Mutating an antibody Fv against a BrnT family toxin

The site on this BrnT family toxin, from Hyphomicrobiales, mixes aromatic and aliphatic side chains with arginines, lysines and acids. A binder has to cover the greasy patches while giving nearby charged groups something in return for the water they lose. No experimental measurements are used here; all structures and binding effects are computational predictions.

Target: MRSPRFTWDPAKNRLNLAKHGIAFEDVVSMFDGPRAERQDDRFDYGEIRNVAIGLANGHETTVIYTVNDDGQIRIISAWRSIEG

Starting Fv: VH: QVQLPESGPRLVKPSETLSLTCSVSGESILFSPATWTWIRQHPGKGLEWIGNINYEEYTKYSPSLKTRLTISIDTSKNQFYLRLNSATAADTAVYYCAREGLPLHGGILRDFPMDVWGQGTTVTVSS VL: DIVMTQSPLSLPVTPGEPASISCRSSQSLLNSNGEQALDWYLQKPGQSPQLLIYLASIRFSGVPDRFSGSGSGTYFTLKISRVEAEDVGVYYCMQGLKPPLTFGQGTKVEIK

The two are predicted to dock like this:
Amino acid sequence: MRSPRFTWDPAKNRLNLAKHGIAFEDVVSMFDGPRAERQDDRFDYGEIRNVAIGLANGHETTVIYTVNDDGQIRIISAWRSIEG
Amino acid sequence: QVQLPESGPRLVKPSETLSLTCSVSGESILFSPATWTWIRQHPGKGLEWIGNINYEEYTKYSPSLKTRLTISIDTSKNQFYLRLNSATAADTAVYYCAREGLPLHGGILRDFPMDVWGQGTTVTVSS
Amino acid sequence: DIVMTQSPLSLPVTPGEPASISCRSSQSLLNSNGEQALDWYLQKPGQSPQLLIYLASIRFSGVPDRFSGSGSGTYFTLKISRVEAEDVGVYYCMQGLKPPLTFGQGTKVEIK
């Protein structure tokens, strides 16, 4: 029994695309490359959340994700890194 | 450019509710990894952190204000709010909103300092 | 609450000379990632605060290299190698380790 490596809420994906210009499908390749990660412990989310920075389609991208009990990566949000 | 203008009444009577709005422009609150923060500065004094909220409505409040304090968010309006019940003269201050963002540095993930601030709005609590 | 204590509270300076501000915390600011959760802000006259330094030593984007931060544990320093007229204002340290987030009292830097 194998689950897909990635999962997400399709409605959140559509809203993330509309609001941030990034579909979750387009960030999955970031997980095959070098990236910086840390745990996001700012709040008690009821799950372990991670923030990752890497390259998606040649652009520096920030992703919030968690890992399910099955080992799937669940993408929560994605953000184009923009320096001020 | 990200901007965080504060708005609300400049004069509040004692015992009434102090209510402020921060309008976020230049980025969307929804699904943002940032945390949205209220800070105040009493006349002639330093800065005091009030509390924060994220787009999923998780909050942290200053313990000294917690019993009177509500911070809320409306992602469809791209705004977040401060309510401080039972205002007293001690609540007279300049109120700032701020973003606790992600400072990126060469692909190394860092903590979330307050990297964008509003211009501040003065609230006076007086009879 | 973590108490943040700055010194000095008033710092008159001559342009072109160095300046140094210290910040002491009532407990260690070392976080679980091995970082010092200490930030520096500048509030210029009539303006809102602006970020200068985060994680004790990292300059925020656009901050001139004459600003540097150092320190660990409970003692931190902000240095300005050559003060310029636009550097006047009130400097605040802040701990980001645990709520409530707390600031030092501020150090007012002004031209002699």

Binder residues carry HC (heavy chain) or LC (light chain), and residues without a prefix belong to the target. Numbering is sequential along each chain, not by an antibody scheme. Each step mutates the running best, which is initially the starting Fv.

1. HC P33I. This CDR-H1 proline rests against W79 and hydrogen bonds to R42 through its backbone. With the mutation in place, the binder is predicted to hold the target more tightly. Isoleucine keeps both contacts and also reaches V51. Nearby, HC F31 leaves K12 and L15 to lie against W79, adding a backbone hydrogen bond to it, while HC L30 trades its hydrogen bond to H20 for packing. The gain probably comes from fuller coverage of the nonpolar strand surface, together with this resettling of the loop. HC P33I joins the running best.

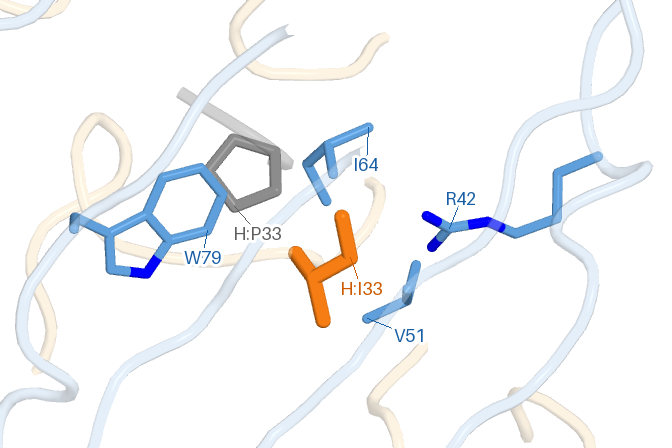
HC P33I with target R42, V51, I64 and W79, the old side chain in gray, the new one in orange and target residues in blue. Here and below, any dashes link polar atoms that lie close in one sampled model; the text counts only contacts that most of the models share.

2. HC A34I. The alanine, next along CDR-H1, only grazes R42. The prediction for HC A34I is much looser binding than the running best. Isoleucine makes no more of R42 than alanine does. HC E56 gains a salt bridge with K12, but HC L30 comes off H20 and HC F31 loses its hydrogen bond to W79. The extra bulk likely distorts the loop without covering any more target. Alanine stays.

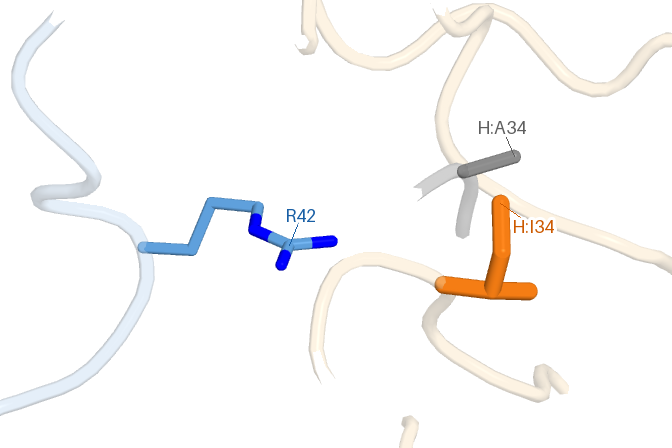
HC A34I beside target R42.

3. HC L109V. This CDR-H3 leucine lies across A36, E37, R38 and I53, with a backbone hydrogen bond to R38. Under HC L109V, modelled binding is worse. Valine touches R38, V51 and I53, but gives up A36, E37 and the hydrogen bond. Branching close to the backbone may seat the loop less well against this strand, and the mutation is dropped.

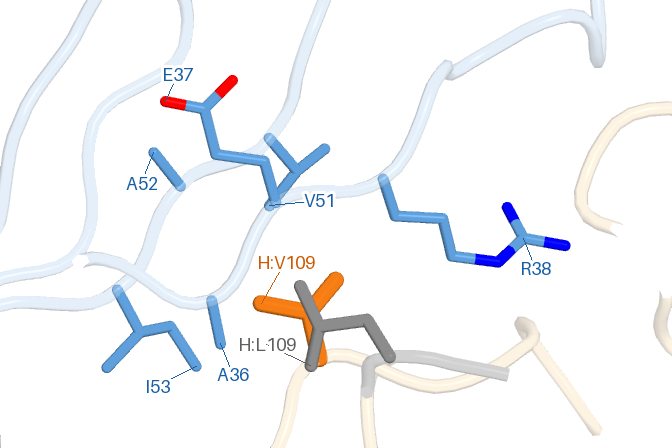
HC L109V with target A36, E37, R38, V51, A52 and I53.

4. HC Y58S. In CDR-H2, the tyrosine ring meets both F43 and Y45. HC Y58S is expected to weaken binding. Serine still touches F43 but not Y45, and HC N52 also loses F43. A small polar group seems unable to replace a broad ring against this aromatic target loop. Tyrosine is retained.

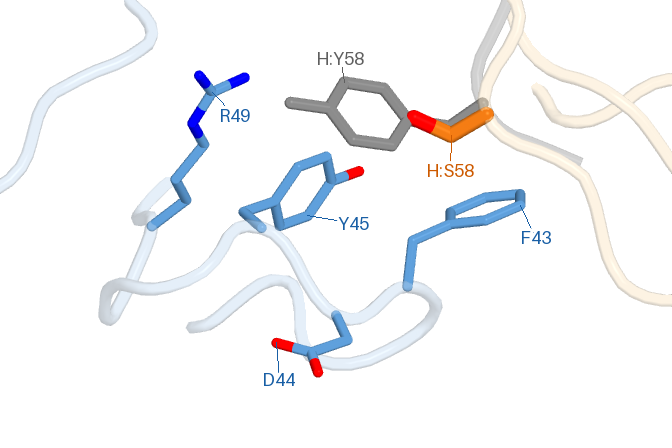
HC Y58S with target F43, D44, Y45 and R49.

5. HC G107E. The CDR-H3 glycine just brushes A36. For this variant, computed affinity holds about steady. Glutamate finds no lasting partner on the target and presumably stays in water, where its charge costs little and earns little. The running best is unchanged.

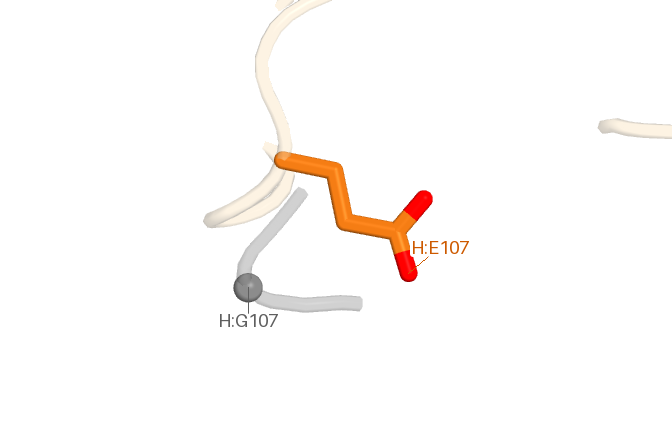
HC G107E, with no target residue near enough to draw.

6. HC S32D. This CDR-H1 serine makes only glancing contact with W79. Once aspartate takes its place, the binder is predicted to bind more loosely. The new residue looks well connected, with a salt bridge to K19, hydrogen bonds to H20 and S77, and packing against S77 and W79. However, HC L30 and HC F31 both leave H20, and HC F31 loses its hydrogen bond to W79. The polar gains probably fail to repay the displaced neighbours and the cost of stripping water from a carboxylate. Serine stays.

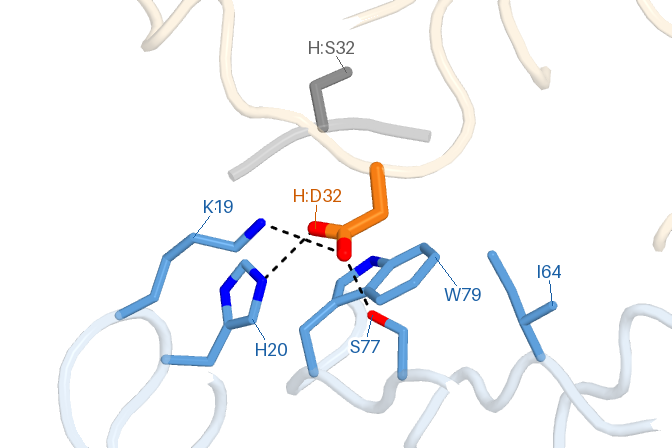
HC S32D with target K19, H20, I64, S77 and W79, the old binder overlaid on the new pose.

7. HC Y55T. The CDR-H2 tyrosine hydrogen bonds to S77 and leans on W79. HC Y55T is predicted to be a looser binder than the running best. Threonine has no persistent target contact, and the backbone hydrogen bond from HC L109 to R38 also disappears. Both residues have a hydroxyl, but tyrosine's ring apparently supplies the reach as well as a surface for the tryptophan. The mutation is set aside.

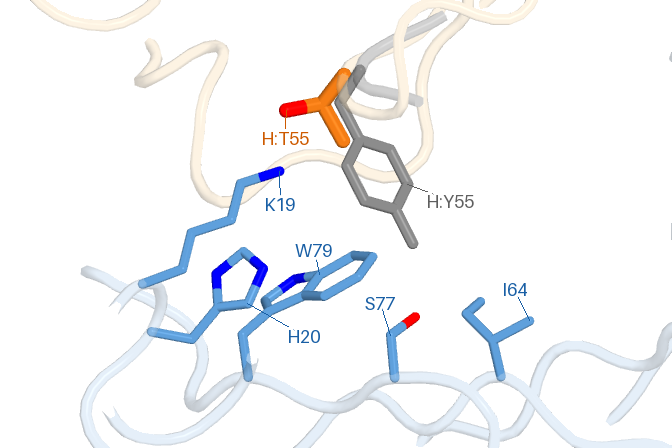
HC Y55T with target K19, H20, I64, S77 and W79.

8. HC N54K. This asparagine is part of the CDR-H2 surface against F43. Under HC N54K, predicted binding is far worse. Lysine keeps F43 and forms a salt bridge with D40. R42 changes partners, pairing with HC E100 and HC D111 and hydrogen bonding to the HC F112 backbone, while losing the HC I33 backbone bond and HC T35 packing. HC N52 comes off F43 too. The long cation likely upsets the fit around R42 and F43 by more than the new ion pairs can repay. Asparagine remains.

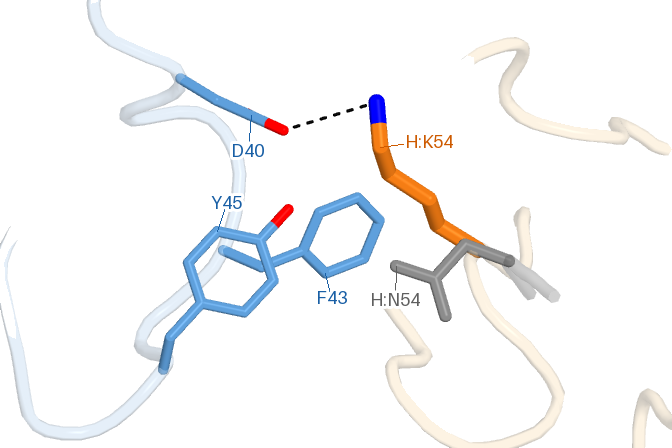
HC N54K with target D40, F43 and Y45.

9. HC R110E. The CDR-H3 arginine sits at the fringe of R38, hardly in contact. HC R110E is expected to reduce affinity, although the charge reversal looks sensible on paper. Glutamate lies against R38 without forming a salt bridge. Meanwhile the hydrogen bonds from HC L109 to R38 and HC Y55 to S77 are lost, along with HC T35 packing on R42. The original arginine may help maintain the pose indirectly, and it is kept.

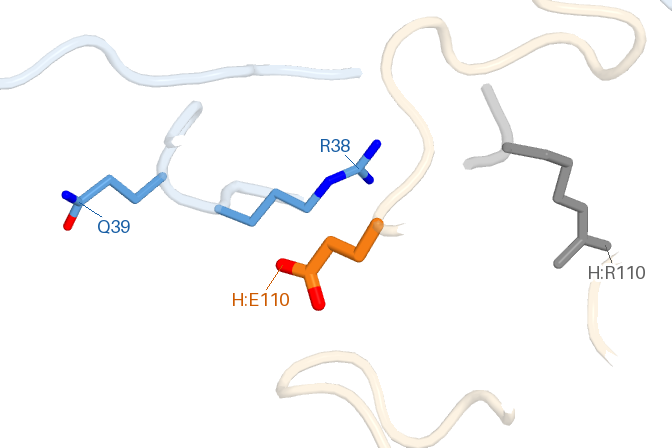
HC R110E with target R38 and Q39, the old binder overlaid on the new pose.

10. HC K60N. This CDR-H2 lysine lies against F43. For the HC K60N variant, predicted affinity improves. Asparagine keeps F43 and adds a hydrogen bond to the R42 backbone. HC T35 switches from packing to hydrogen bonding with R42, and HC L109 picks up V51. The HC T35 bond also appears in variants predicted to be weaker, so the likelier explanation is the amide's own bond, perhaps helped by removing a positive charge near an arginine. HC K60N is carried forward with HC P33I.

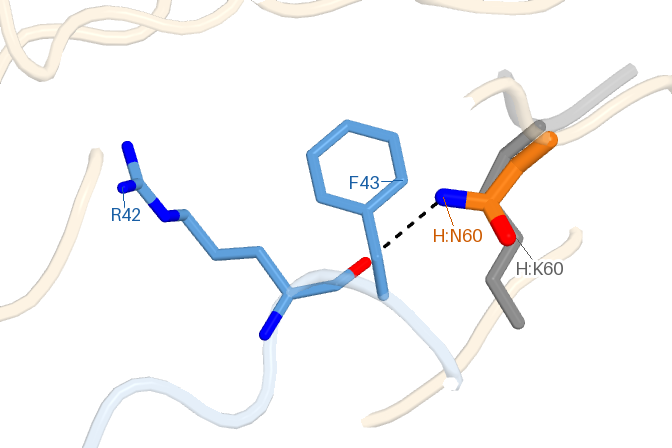
HC K60N with target R42 and F43.

11. HC L30P. The CDR-H1 leucine rests on H20, a helix residue. With proline substituted, the binder is modelled as binding more loosely. Proline scarcely reaches the histidine. Lost packing is the simplest explanation, though the ring may also constrain the loop awkwardly. Leucine stays.

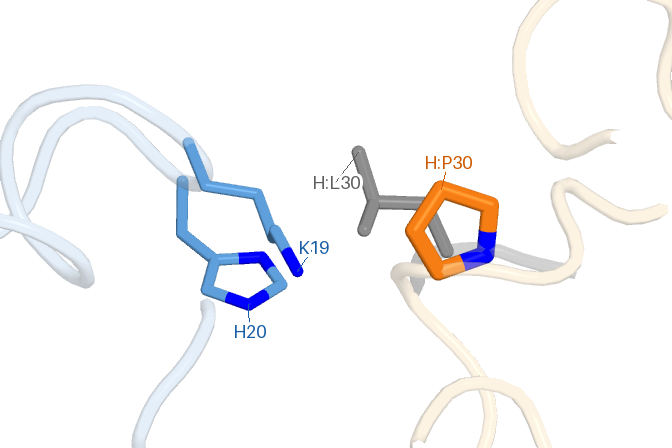
HC L30P with target K19 and H20.

12. LC S32N. This CDR-L1 serine hydrogen bonds to D41. In predicted binding, LC S32N is about level with the running best. Asparagine loses the bond and only skims Q39 and D41. That suggests a peripheral hydrogen bond worth little more than the bonds to water it replaces. The mutation is not taken up.

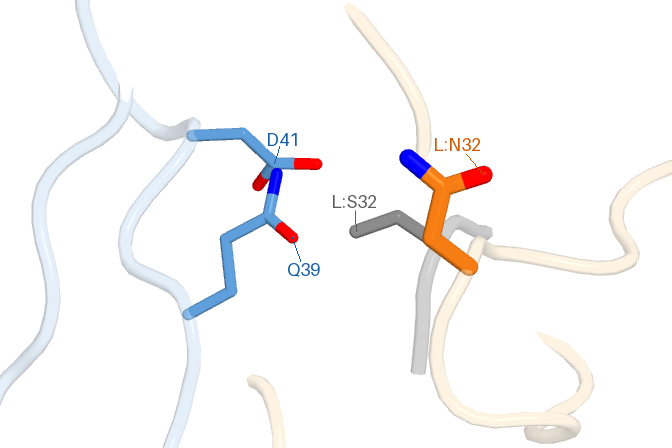
LC S32N with target Q39 and D41.

13. HC I33P. The isoleucine from step 1 touches V51 and W79, with its backbone bonded to R42. Under this reversion, computed binding is worse. Proline keeps R42 and W79 but loses V51. Seeing the same preference with HC N60 present strengthens the inference that reaching V51 matters. Isoleucine is retained.

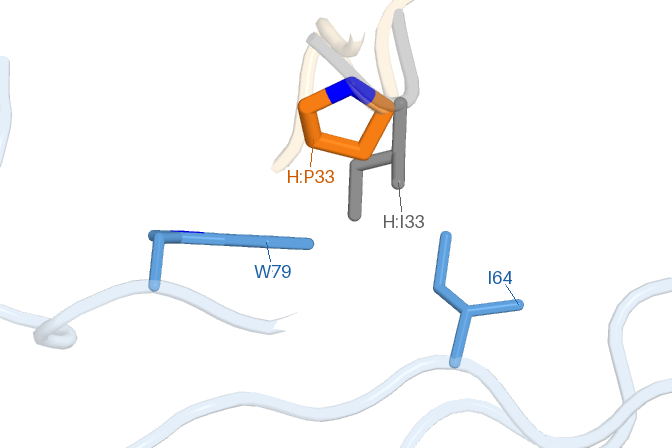
HC I33P with target I64 and W79, the old binder overlaid on the new pose.

14. HC G26Y. This CDR-H1 glycine has no regular contact with the target. HC G26Y is expected to leave binding much as it is. Tyrosine makes no stable contact either, so the position appears to lie too far from the interface for a ring to help. Glycine stays.

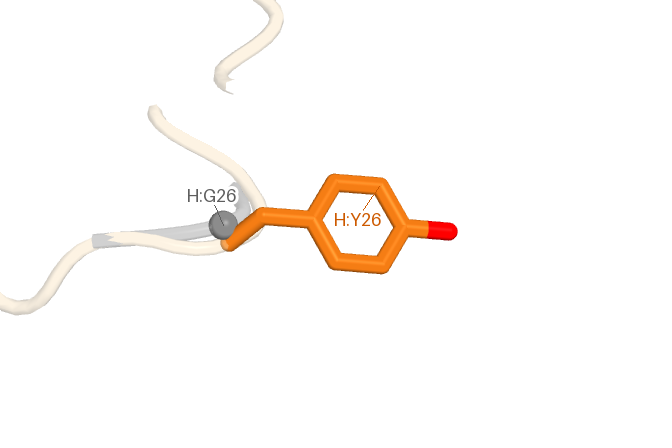
HC G26Y, with no target residue near enough to draw.

15. HC L109M. The leucine now spans A36, E37, R38, V51 and I53, and its backbone hydrogen bonds to R38. For the methionine variant, modelled affinity is about the same. Methionine reproduces all of these contacts, plausibly because it is similar in size and, unlike valine, unbranched near the backbone. The running best keeps leucine.

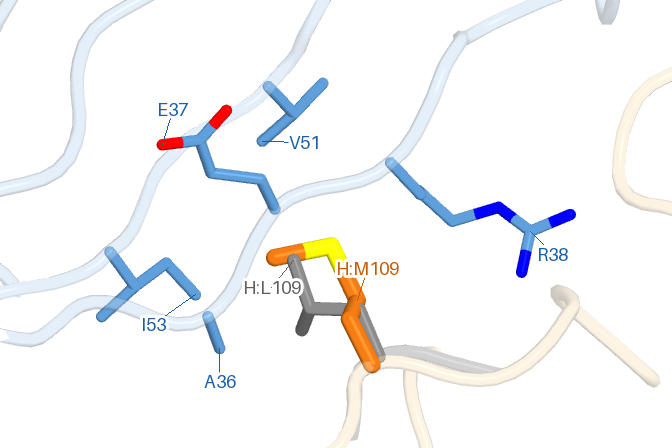
HC L109M with target A36, E37, R38, V51 and I53.

16. HC L109D. The same leucine, lying along A36 to R38 and over V51 and I53, is exchanged for an acid. With aspartate in place, the binder is predicted to bind about as before. Yet aspartate has no sustained target contact, HC D111 loses its salt bridge with R38, and HC F112 leaves R42. HC L102 now meets R38 and D40, so a rearranged CDR-H3 may compensate, though the contacts do not fully explain the result. Leucine is retained but does not appear indispensable.

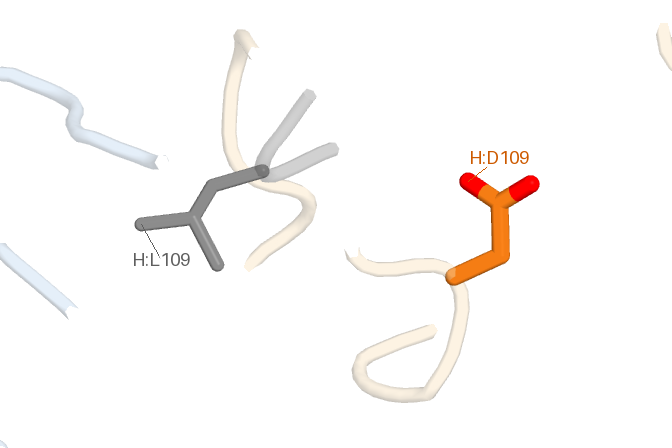
HC L109D with the old binder overlaid on the new pose and no target residue near enough to draw.

17. HC Y58P. The tyrosine still covers F43 and Y45. HC Y58P is predicted to bind far more loosely than the running best. Like serine in step 4, proline keeps F43 and loses Y45. Its larger penalty may reflect backbone strain in CDR-H2, since the contacts alone do not explain the difference. Tyrosine stays.

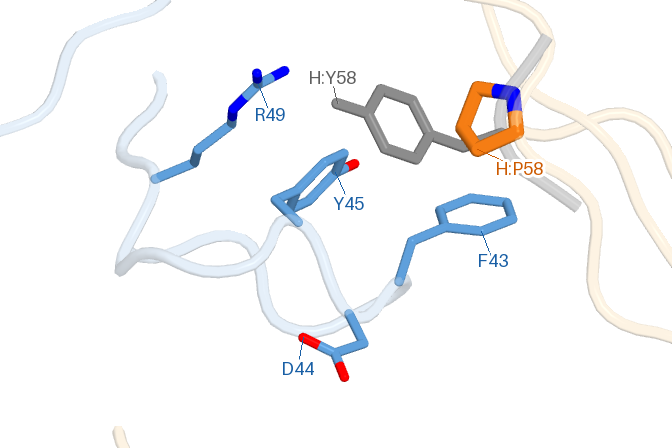
HC Y58P with target F43, D44, Y45 and R49.

The best design overall is HC P33I/K60N, with the light chain unchanged. It is predicted to bind far better than the starting Fv, and its interface is modelled with confidence.

Final Fv: VH: QVQLPESGPRLVKPSETLSLTCSVSGESILFSIATWTWIRQHPGKGLEWIGNINYEEYTNYSPSLKTRLTISIDTSKNQFYLRLNSATAADTAVYYCAREGLPLHGGILRDFPMDVWGQGTTVTVSS VL: DIVMTQSPLSLPVTPGEPASISCRSSQSLLNSNGEQALDWYLQKPGQSPQLLIYLASIRFSGVPDRFSGSGSGTYFTLKISRVEAEDVGVYYCMQGLKPPLTFGQGTKVEIK

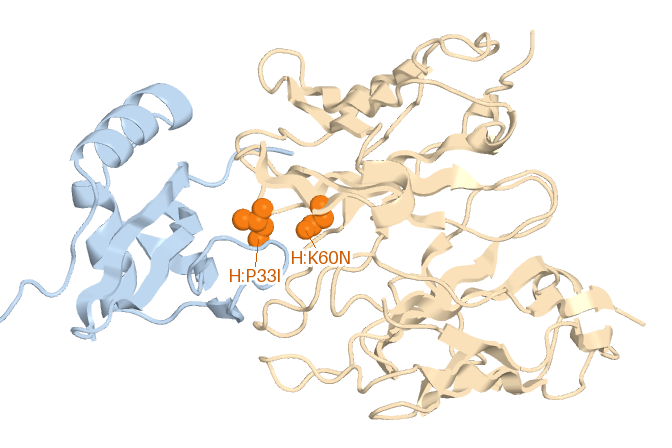
The whole final complex, with the target in pale blue, the binder in pale orange and side chains that differ from the start as orange spheres.

The predictions favor a binder that covers two main patches. On the strand surface around V51 and W79, they prefer a branched hydrophobic residue at HC 33 and a tyrosine at HC 55 that reaches S77, with HC F31 on W79 and leucine at HC 30 against neighbouring H20. On the loop bearing R42, F43 and Y45, they prefer an aromatic ring at HC 58 and compact neutral amides at HC 54 and HC 60, the latter bonding to the R42 backbone. Salt bridges from HC D111 and LC E35 to R38, and from HC E56 to R49, complete the modelled interface, though none is mutated directly.

HC 109 is more forgiving in these models, accepting leucine, methionine or, with rearrangement, aspartate, but not valine. The mutations tried at HC 26, HC 107 and LC 32 make little difference. The predictions disfavor bulk at HC 34, proline at HC 30, HC 33 or HC 58, and small replacements for the contacting tyrosines. They also disfavor new charges at HC 32 and HC 54 and charge reversal at HC 110, where an apparently complementary partner comes at the expense of contacts already in place.